# Editing an antibody Fv against an archaeal AsnC/Lrp protein

The target is an archaeal transcription regulator AsnC/Lrp ligand binding domain-containing protein: MIFIMFATANPERFADLFHLLRNMNVPEGIKIREKLEIFGKPDVVLVFEAPNEELASSFIEQFGRVSTVTTHLAMRVK

The starting Fv, with heavy (HC) and light (LC) chains each numbered sequentially, is: VH: EVQLQQSGAELVKPGASVKLSCTASGFIFPRYFFHWVKQRPEQGLEWIGRIEIFNGDTRYDPKFQGKATITADTSSNSAYLQVSSLTSEDTAVYYCARFERRIGAMDYWGQGTSVTVSS VL: DIQMTQTTSSLSASLGDRVTISCRASQDVDNNLNWYQQKPDGTVKLLIYYTDELQSGVPSRFSGSGSGTDYSLTISNLEQEDVATYFCQQEGYSSSTFGGGTKLEIK

Computed backbone of the complex, before any changes:
């Protein structure tokens, strides 16, 4: 399953978010596909694969202490 | 190669203003913040302020509010520091530095510009 | 409004020594603490960012540590080229503060 996480850091926490992105805990079963910085909002987009919503939700929790996170299930457009 | 080239030394009179330049090369200029740092003779580093190039947003240390003005020109890849109402306390070396917000640090510094305020 | 204190303004050590330079913040800076080196010719370089992350091109004998209000820079196996003044710096989005500096000399 493909998920897209959007993260927006408080301005004071921007370096914290990127430190976490450099050192994130990636559980078995999660595959990072894209890791992008946006000039604007949201600040970061993370595209990843997870086997289910439970693991995806557990994985993104680490970003919640330094940013506001929204995560969406996505599908390829043929 | 990242380079920050600062303008040459200045000898100025009390009460005048000076405008210093910092010209950037080797990277995408609007992506960064630029900081200005003052160092008086035999003293430490003193943060003046910074500018977010993309949107022109500025912040200053309270000690420099109204004293210093930071601007930028994306067409010339240059940041500027203007210091007004010069006194002997403004005699210093002034550094510009590129700020990489992803690491939260000034990762590249210019060579410094010496300003001497003398009567 | 954060004040950074480096209580040791000058430090003398021998080649090969292990040296630790301390930095204290007036409040928790949440690991947003950097270290810079200023050579005698005025050249300034970033050494360590975010408490303990080594900047590219900086020798591995430099390391950083700390948390909360107390931080330190360690130089192992001191070399002649390490003669410099070392500054800690607190980084915030809208403000930045340097410590007073620690001048390192080789005896």
């Amino acid at each position: 399953m493909i998920f897209i996480m959007f993260a927006t850091a408080n301005p004071e926490r921007f370096a914290d978010l990127f430190h976490l992105l450099r050192n994130m805990n990636v559980p078995e079963g999660i595959k990072i596909r894209e890791k992008l910085e946006i000039f604007g909002k949201p600040d970061v987009v993370l595209v990843f694969e997870a086997p289910n919503e439970e693991l995806a939700s557990s994985f993104i929790e680490q970003f919640g202490r330094v940013s506001t996170v929204t995560t969406h299930l996505a599908m390829r457009v043929k | 190669e990242v380079q920050l080239q600062q303008s040459g030394a200045e000898l100025v009179k009390p009460g005048a203003s000076v405008k210093l330049s910092c010209t950037a090369s080797g990277f995408i200029f609007p992506r960064y913040f630029f900081h200005w740092v003052k160092q008086r003779p035999e003293q430490g580093l003193e943060w003046i302020g910074r500018i977010e190039i993309f949107n022109g947003d500025t912040r200053y240390d309270p000690k420099f509010q109204g004293k210093a003005t930071i601007t930028a020109d994306t067409s010339s890849n240059s940041a500027y520091l203007q210091v007004s109402s010069l006194t002997s306390e403004d005699t210093a070396v002034y550094y510009c530095a590129r700020f990489e917000r992803r690491i939260g640090a000034m990762d590249y510094w210019g060579q410094g510009t010496s300003v001497t305020v003398s009567s | 409004d954060i004040q950074m204190t480096q209580t040791t303004s000058s430090l003398s050590a021998s080649l090969g020594d292990r040296v630790t330079i301390s930095c204290r913040a007036s409040q928790d800076v949440d690991n947003n603490l950097n270290w810079y080196q200023q050579k005698p010719d005025g050249t300034v370089k970033l050494l360590i960012y975010y408490t303990d992350e080594l900047q590219s091109g900086v020798p591995s004998r430099f390391s950083g540590s700390g948390s909360g209000t107390d931080y330190s820079l360690t130089i192992s196996n001191l070399e002649q080229e390490d003669v410099a003044t070392y500054f800690c710096q607190q980084e915030g989005y809208s403000s930045s503060t340097f410590g007073g500096g620690t001048k390192l000399e080789i005896k």

All structures and effects described here are model predictions, untested by experiment.

1. HC R101V replaces a CDR-H3 arginine that packs against target F14 and forms a salt bridge with E37. Predicted binding is much weaker, and the starting design remains the reference. The variant has no reliably modelled placement, perhaps because valine lacks both the reach and the charge to engage E37.

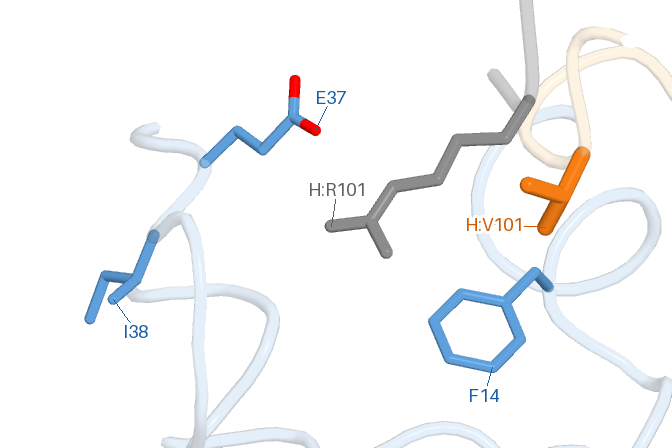
HC R101V beside target F14, E37 and I38, with the old side chain gray, the new one orange and target residues blue. In every panel, a dashed line is a polar contact in that particular model; the text goes by what most predictions agree on, which may be fewer bonds.

2. HC R101N is combined with LC D30N and LC Y50F. In the reference, HC R101 meets target F14 and E37, LC D30 pairs with target R13, and LC Y50 lies against target D16 and H19, hydrogen-bonding to D16. The combination is predicted to impair binding and is dropped. Its docking is uncertain; removing two charges and a hydroxyl may sacrifice too many polar contacts.

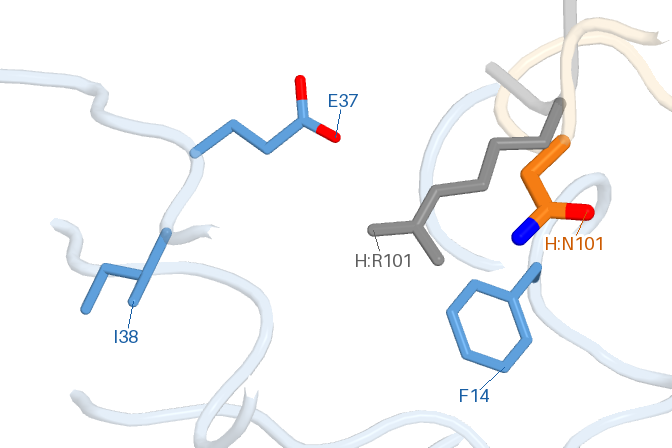
HC R101N with target F14, E37 and I38.

3. HC R31W alters a CDR-H1 arginine that pairs with target E37 and rests on F39. Predicted binding is about the same, and the reference stands. Tryptophan keeps only the F39 contact, where its broad ring may offset the lost salt bridge.

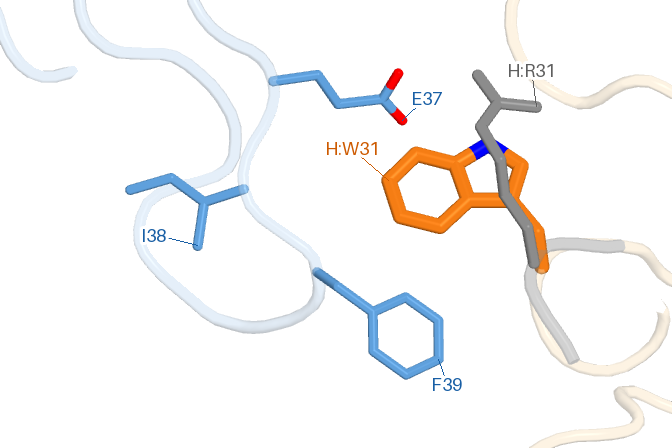
HC R31W with target E37, I38 and F39.

4. HC R50K shortens a CDR-H2 side chain that makes no consistent target contact. Predicted binding is stronger, and this variant becomes the reference. Lysine makes no consistent contact here either, so the contacts leave the gain unexplained.

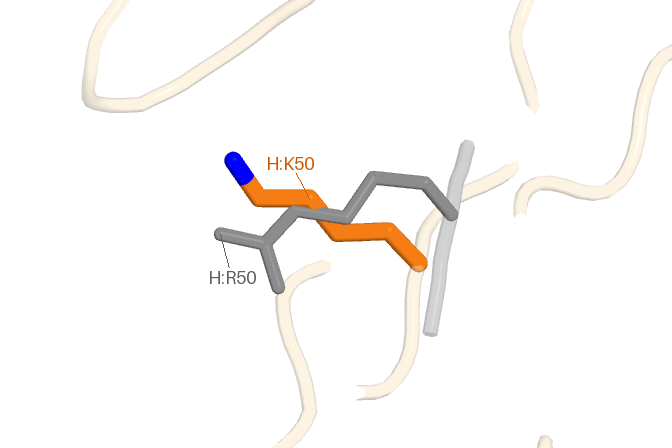
HC R50K, with no target residue near enough to draw.

5. HC R102G comes with LC Y49D and LC G92R. HC R102 packs on target F18 and E37, pairs with E37 and hydrogen-bonds through backbone to R22; LC Y49 and LC G92 only graze target R22 and E12, respectively. The variant is discarded because predicted binding is weaker. Glycine keeps just the backbone bond, LC R92 approaches positive target R13, and LC E53 loses its salt bridge to target R22. Any of these could contribute.

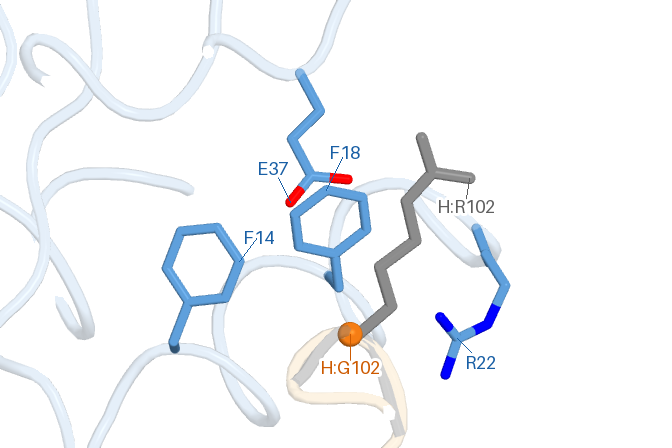
HC R102G with target F14, F18, R22 and E37.

6. HC R101M, HC R102N and LC Y93K are made together. HC R101 now touches target F14, E37, D43 and the I38 backbone; HC R102 meets target F18, R22 and E37; LC Y93 rests on target E12. These edits are predicted to impair binding severely and are set aside. No dependable complex emerges. Removing both positive charges facing target E37 is a plausible cause, though no edit is isolated.

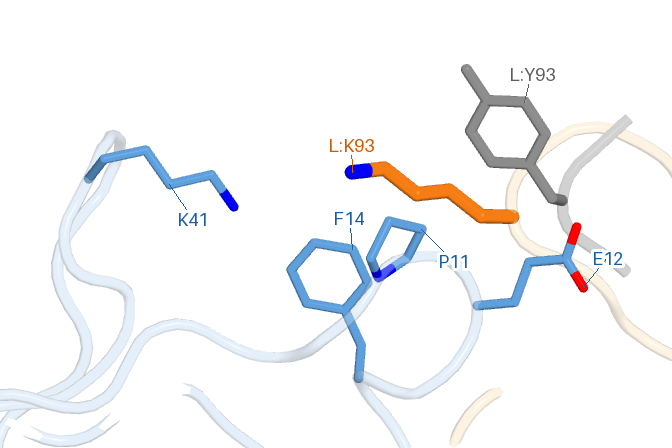
LC Y93K, superimposed on the reference pose, with target P11, E12, F14 and K41.

7. HC I103V accompanies LC D30E and LC Y50L. HC I103 brushes target A15 and R22, LC D30 pairs with target R13, and LC Y50 covers target A15, D16 and H19. Predicted binding is weaker, so the reference stays. Valine still brushes A15 and glutamate still pairs with R13, but leucine touches only A15. Bonds from HC R102 to target R22 and from LC E53 to target H19 and R22 vanish, suggesting a looser hold on this helix.

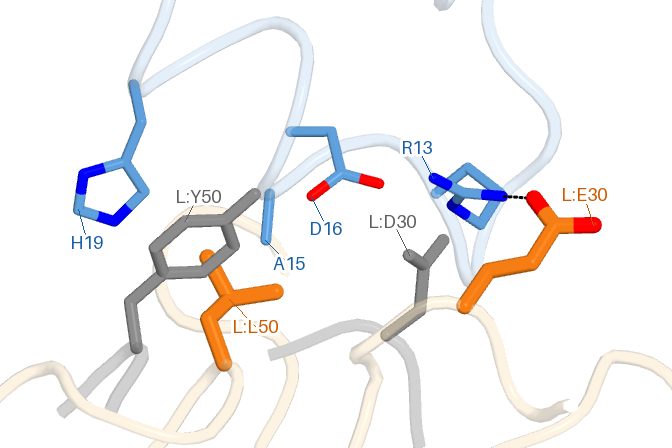
LC Y50L and LC D30E with target R13, A15, D16 and H19.

8. LC Y50S alone removes the CDR-L2 ring that covers target A15, D16 and H19 and hydrogen-bonds to D16. The edit is predicted to impair binding and is not kept. Serine makes no lasting contact, and the same HC R102 and LC E53 bonds disappear, although HC F54 gains packing on target G40. The tyrosine probably steadies neighboring contacts as well as its own.

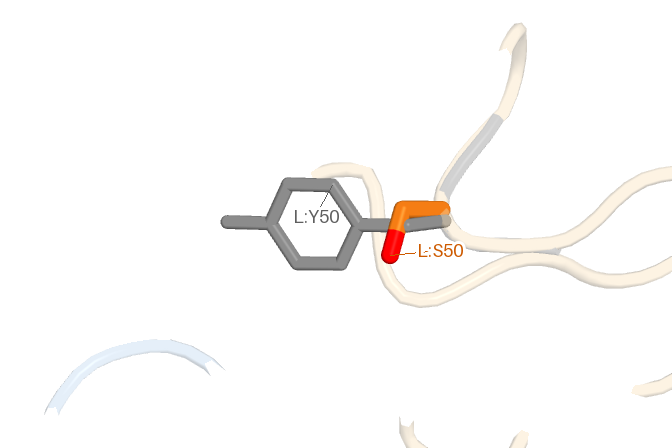
LC Y50S, with the reference superimposed on the new pose and no target residue near enough to draw.

9. HC R31F puts phenylalanine in place of the arginine touching target E37 and F39. Predicted binding is weaker, and arginine stays. Like tryptophan, phenylalanine retains only the F39 contact, but its smaller ring may compensate less for the missing salt bridge.

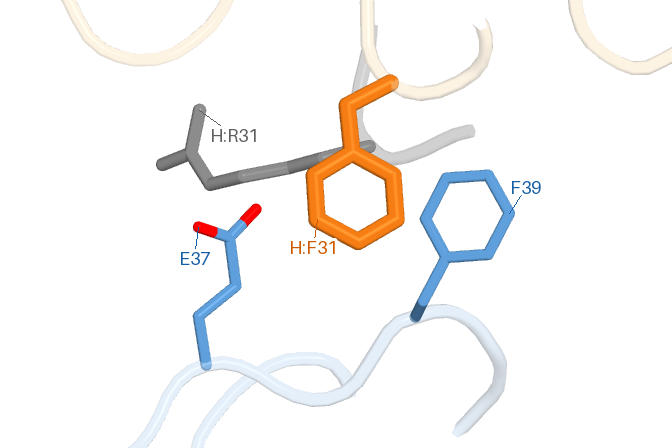
HC R31F with target E37 and F39.

10. HC R101K changes the arginine that packs on target F14, pairs with E37 and D43, bonds to the I38 backbone and sits near positive K41. The edit is predicted to improve binding and joins the reference. Lysine keeps the F14 contact and both salt bridges, while HC I28, HC F33 and HC F54 gain packing on target F39, F14 and G40, respectively. Its slimmer tip may let the heavy chain settle closer.

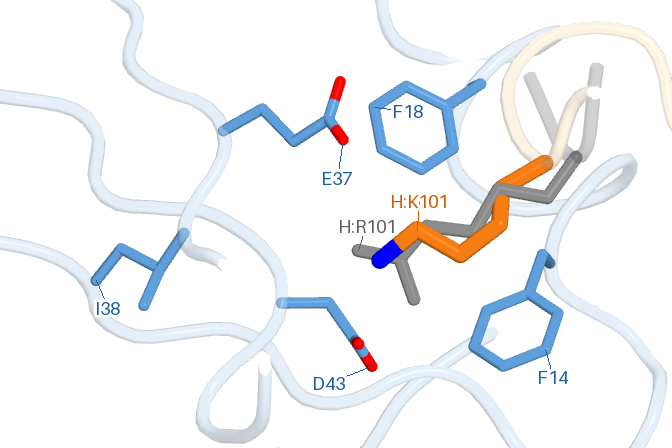
HC R101K with target F14, F18, E37, I38 and D43.

11. HC R31K again replaces the arginine contacting target E37 and F39. With lysine, predicted binding is stronger, and the edit is carried forward. Both contacts survive, whereas the aromatic residues kept only one. Retaining the charge probably helps, but the contacts do not show why lysine surpasses arginine.

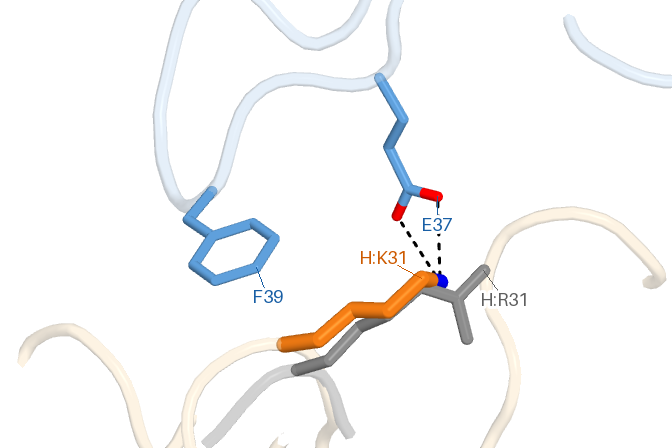
HC R31K with target E37 and F39.

12. LC Y50E substitutes an acid for the tyrosine on target A15, D16 and H19. Predicted binding is far weaker, and tyrosine is retained. Glutamate finds no stable contact; HC K50 loses a salt bridge it has by now formed with target E12, and LC V29 and LC D30 lose backbone bonds to target R13. Repulsion from target D16 probably compounds the loss of the ring.

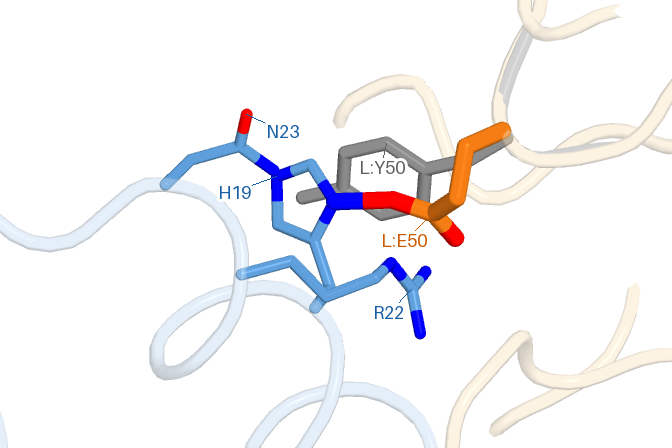
LC Y50E, with the reference superimposed on the new pose, beside target H19, R22 and N23.

13. HC K50Y replaces the lysine paired with target E12. This is predicted to impair binding, leaving the reference unchanged. Tyrosine packs on target P11 instead, HC R59 also loses its E12 salt bridge, and the light-chain backbone bonds to target R13 break. Despite new contacts elsewhere, including LC N32 with target D16, the site appears to favor a positive charge.

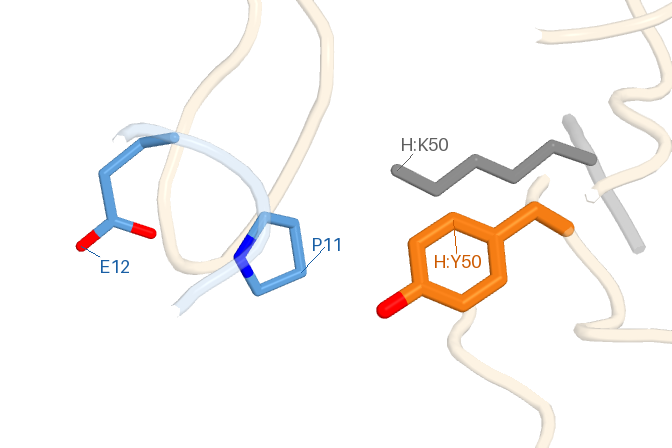
HC K50Y with target P11 and E12.

14. HC R102N is joined by LC E91I and LC S95P in CDR-L3. HC R102 contacts target F18, R22 and E37, LC E91 lies near the similarly charged target E12, and LC S95 has no regular contact. Predicted binding is stronger, making this the reference. Asparagine keeps the F18 and R22 contacts and hydrogen-bonds to E37, isoleucine merely skims E12, and proline makes no steady contact. Relieved repulsion and a stiffer loop may outweigh lost backbone bonds to target R13, but the edits share the credit.

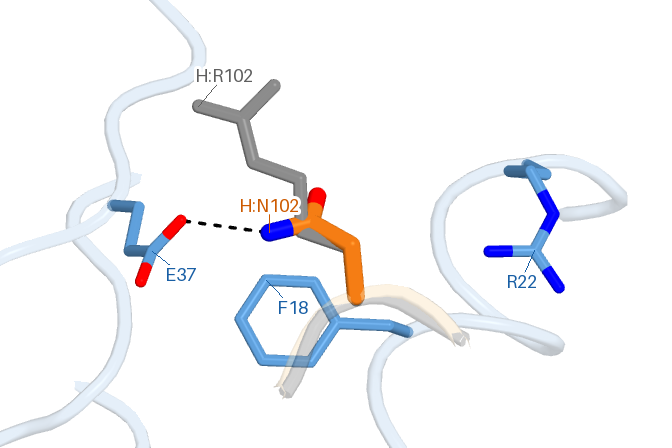
HC R102N with target F18, R22 and E37.

15. HC K31G is combined with LC D30R and LC N32Q. HC K31 engages target E37 and F39, LC D30 pairs with target R13, and LC N32 hydrogen-bonds to target D16. The set is predicted to impair binding greatly and is rejected. Glycine hardly reaches F39. Both new light-chain residues contact target D16 and the E12 backbone, but the arginine sits near positive R13. That repulsion and the lost salt bridges, including HC K50 to target E12, probably outweigh the gains.

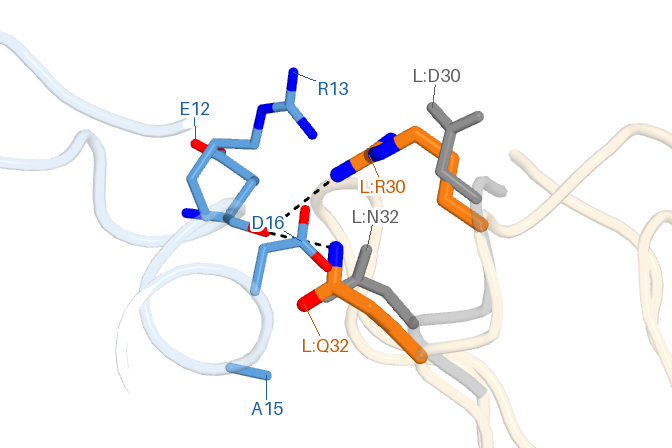
LC N32Q and LC D30R with target E12, R13, A15 and D16.

The best design is variant 14, carrying HC R31K, R50K, R101K and R102N with LC E91I and S95P. Its interface is confidently modelled, and its predicted binding is far stronger than at the start: VH: EVQLQQSGAELVKPGASVKLSCTASGFIFPKYFFHWVKQRPEQGLEWIGKIEIFNGDTRYDPKFQGKATITADTSSNSAYLQVSSLTSEDTAVYYCARFEKNIGAMDYWGQGTSVTVSS VL: DIQMTQTTSSLSASLGDRVTISCRASQDVDNNLNWYQQKPDGTVKLLIYYTDELQSGVPSRFSGSGSGTDYSLTISNLEQEDVATYFCQQIGYSPSTFGGGTKLEIK

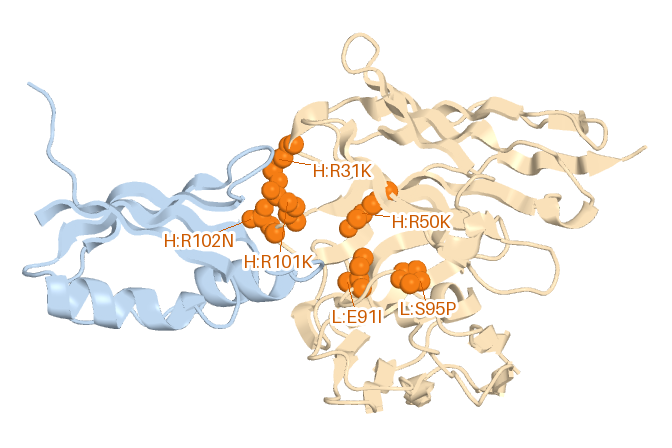
The final complex, with the target pale blue, the binder pale orange and changed side chains as orange spheres.

For this target, the predictions favor positive side chains facing its acidic residues, with lysine preferred to arginine at three positions: HC 101 against target E37 and D43, HC 31 against E37, and HC 50 against E12. Aromatic or nonpolar residues at HC 28, 33, 54 and 99 cover target F14 and F39. HC 102 can be neutral if, like asparagine, it still reaches target F18 and E37.

On the light chain, the predictions favor tyrosine at LC 50 over target A15, D16 and H19, and acids at LC 30 and LC 53 opposite target R13 and R22. They disfavor uncharged residues at HC 101, small or acidic ones at LC 50, tyrosine at HC 50 and phenylalanine at HC 31. Positive charge near target R13 also seems best avoided, although that evidence comes only from combined edits.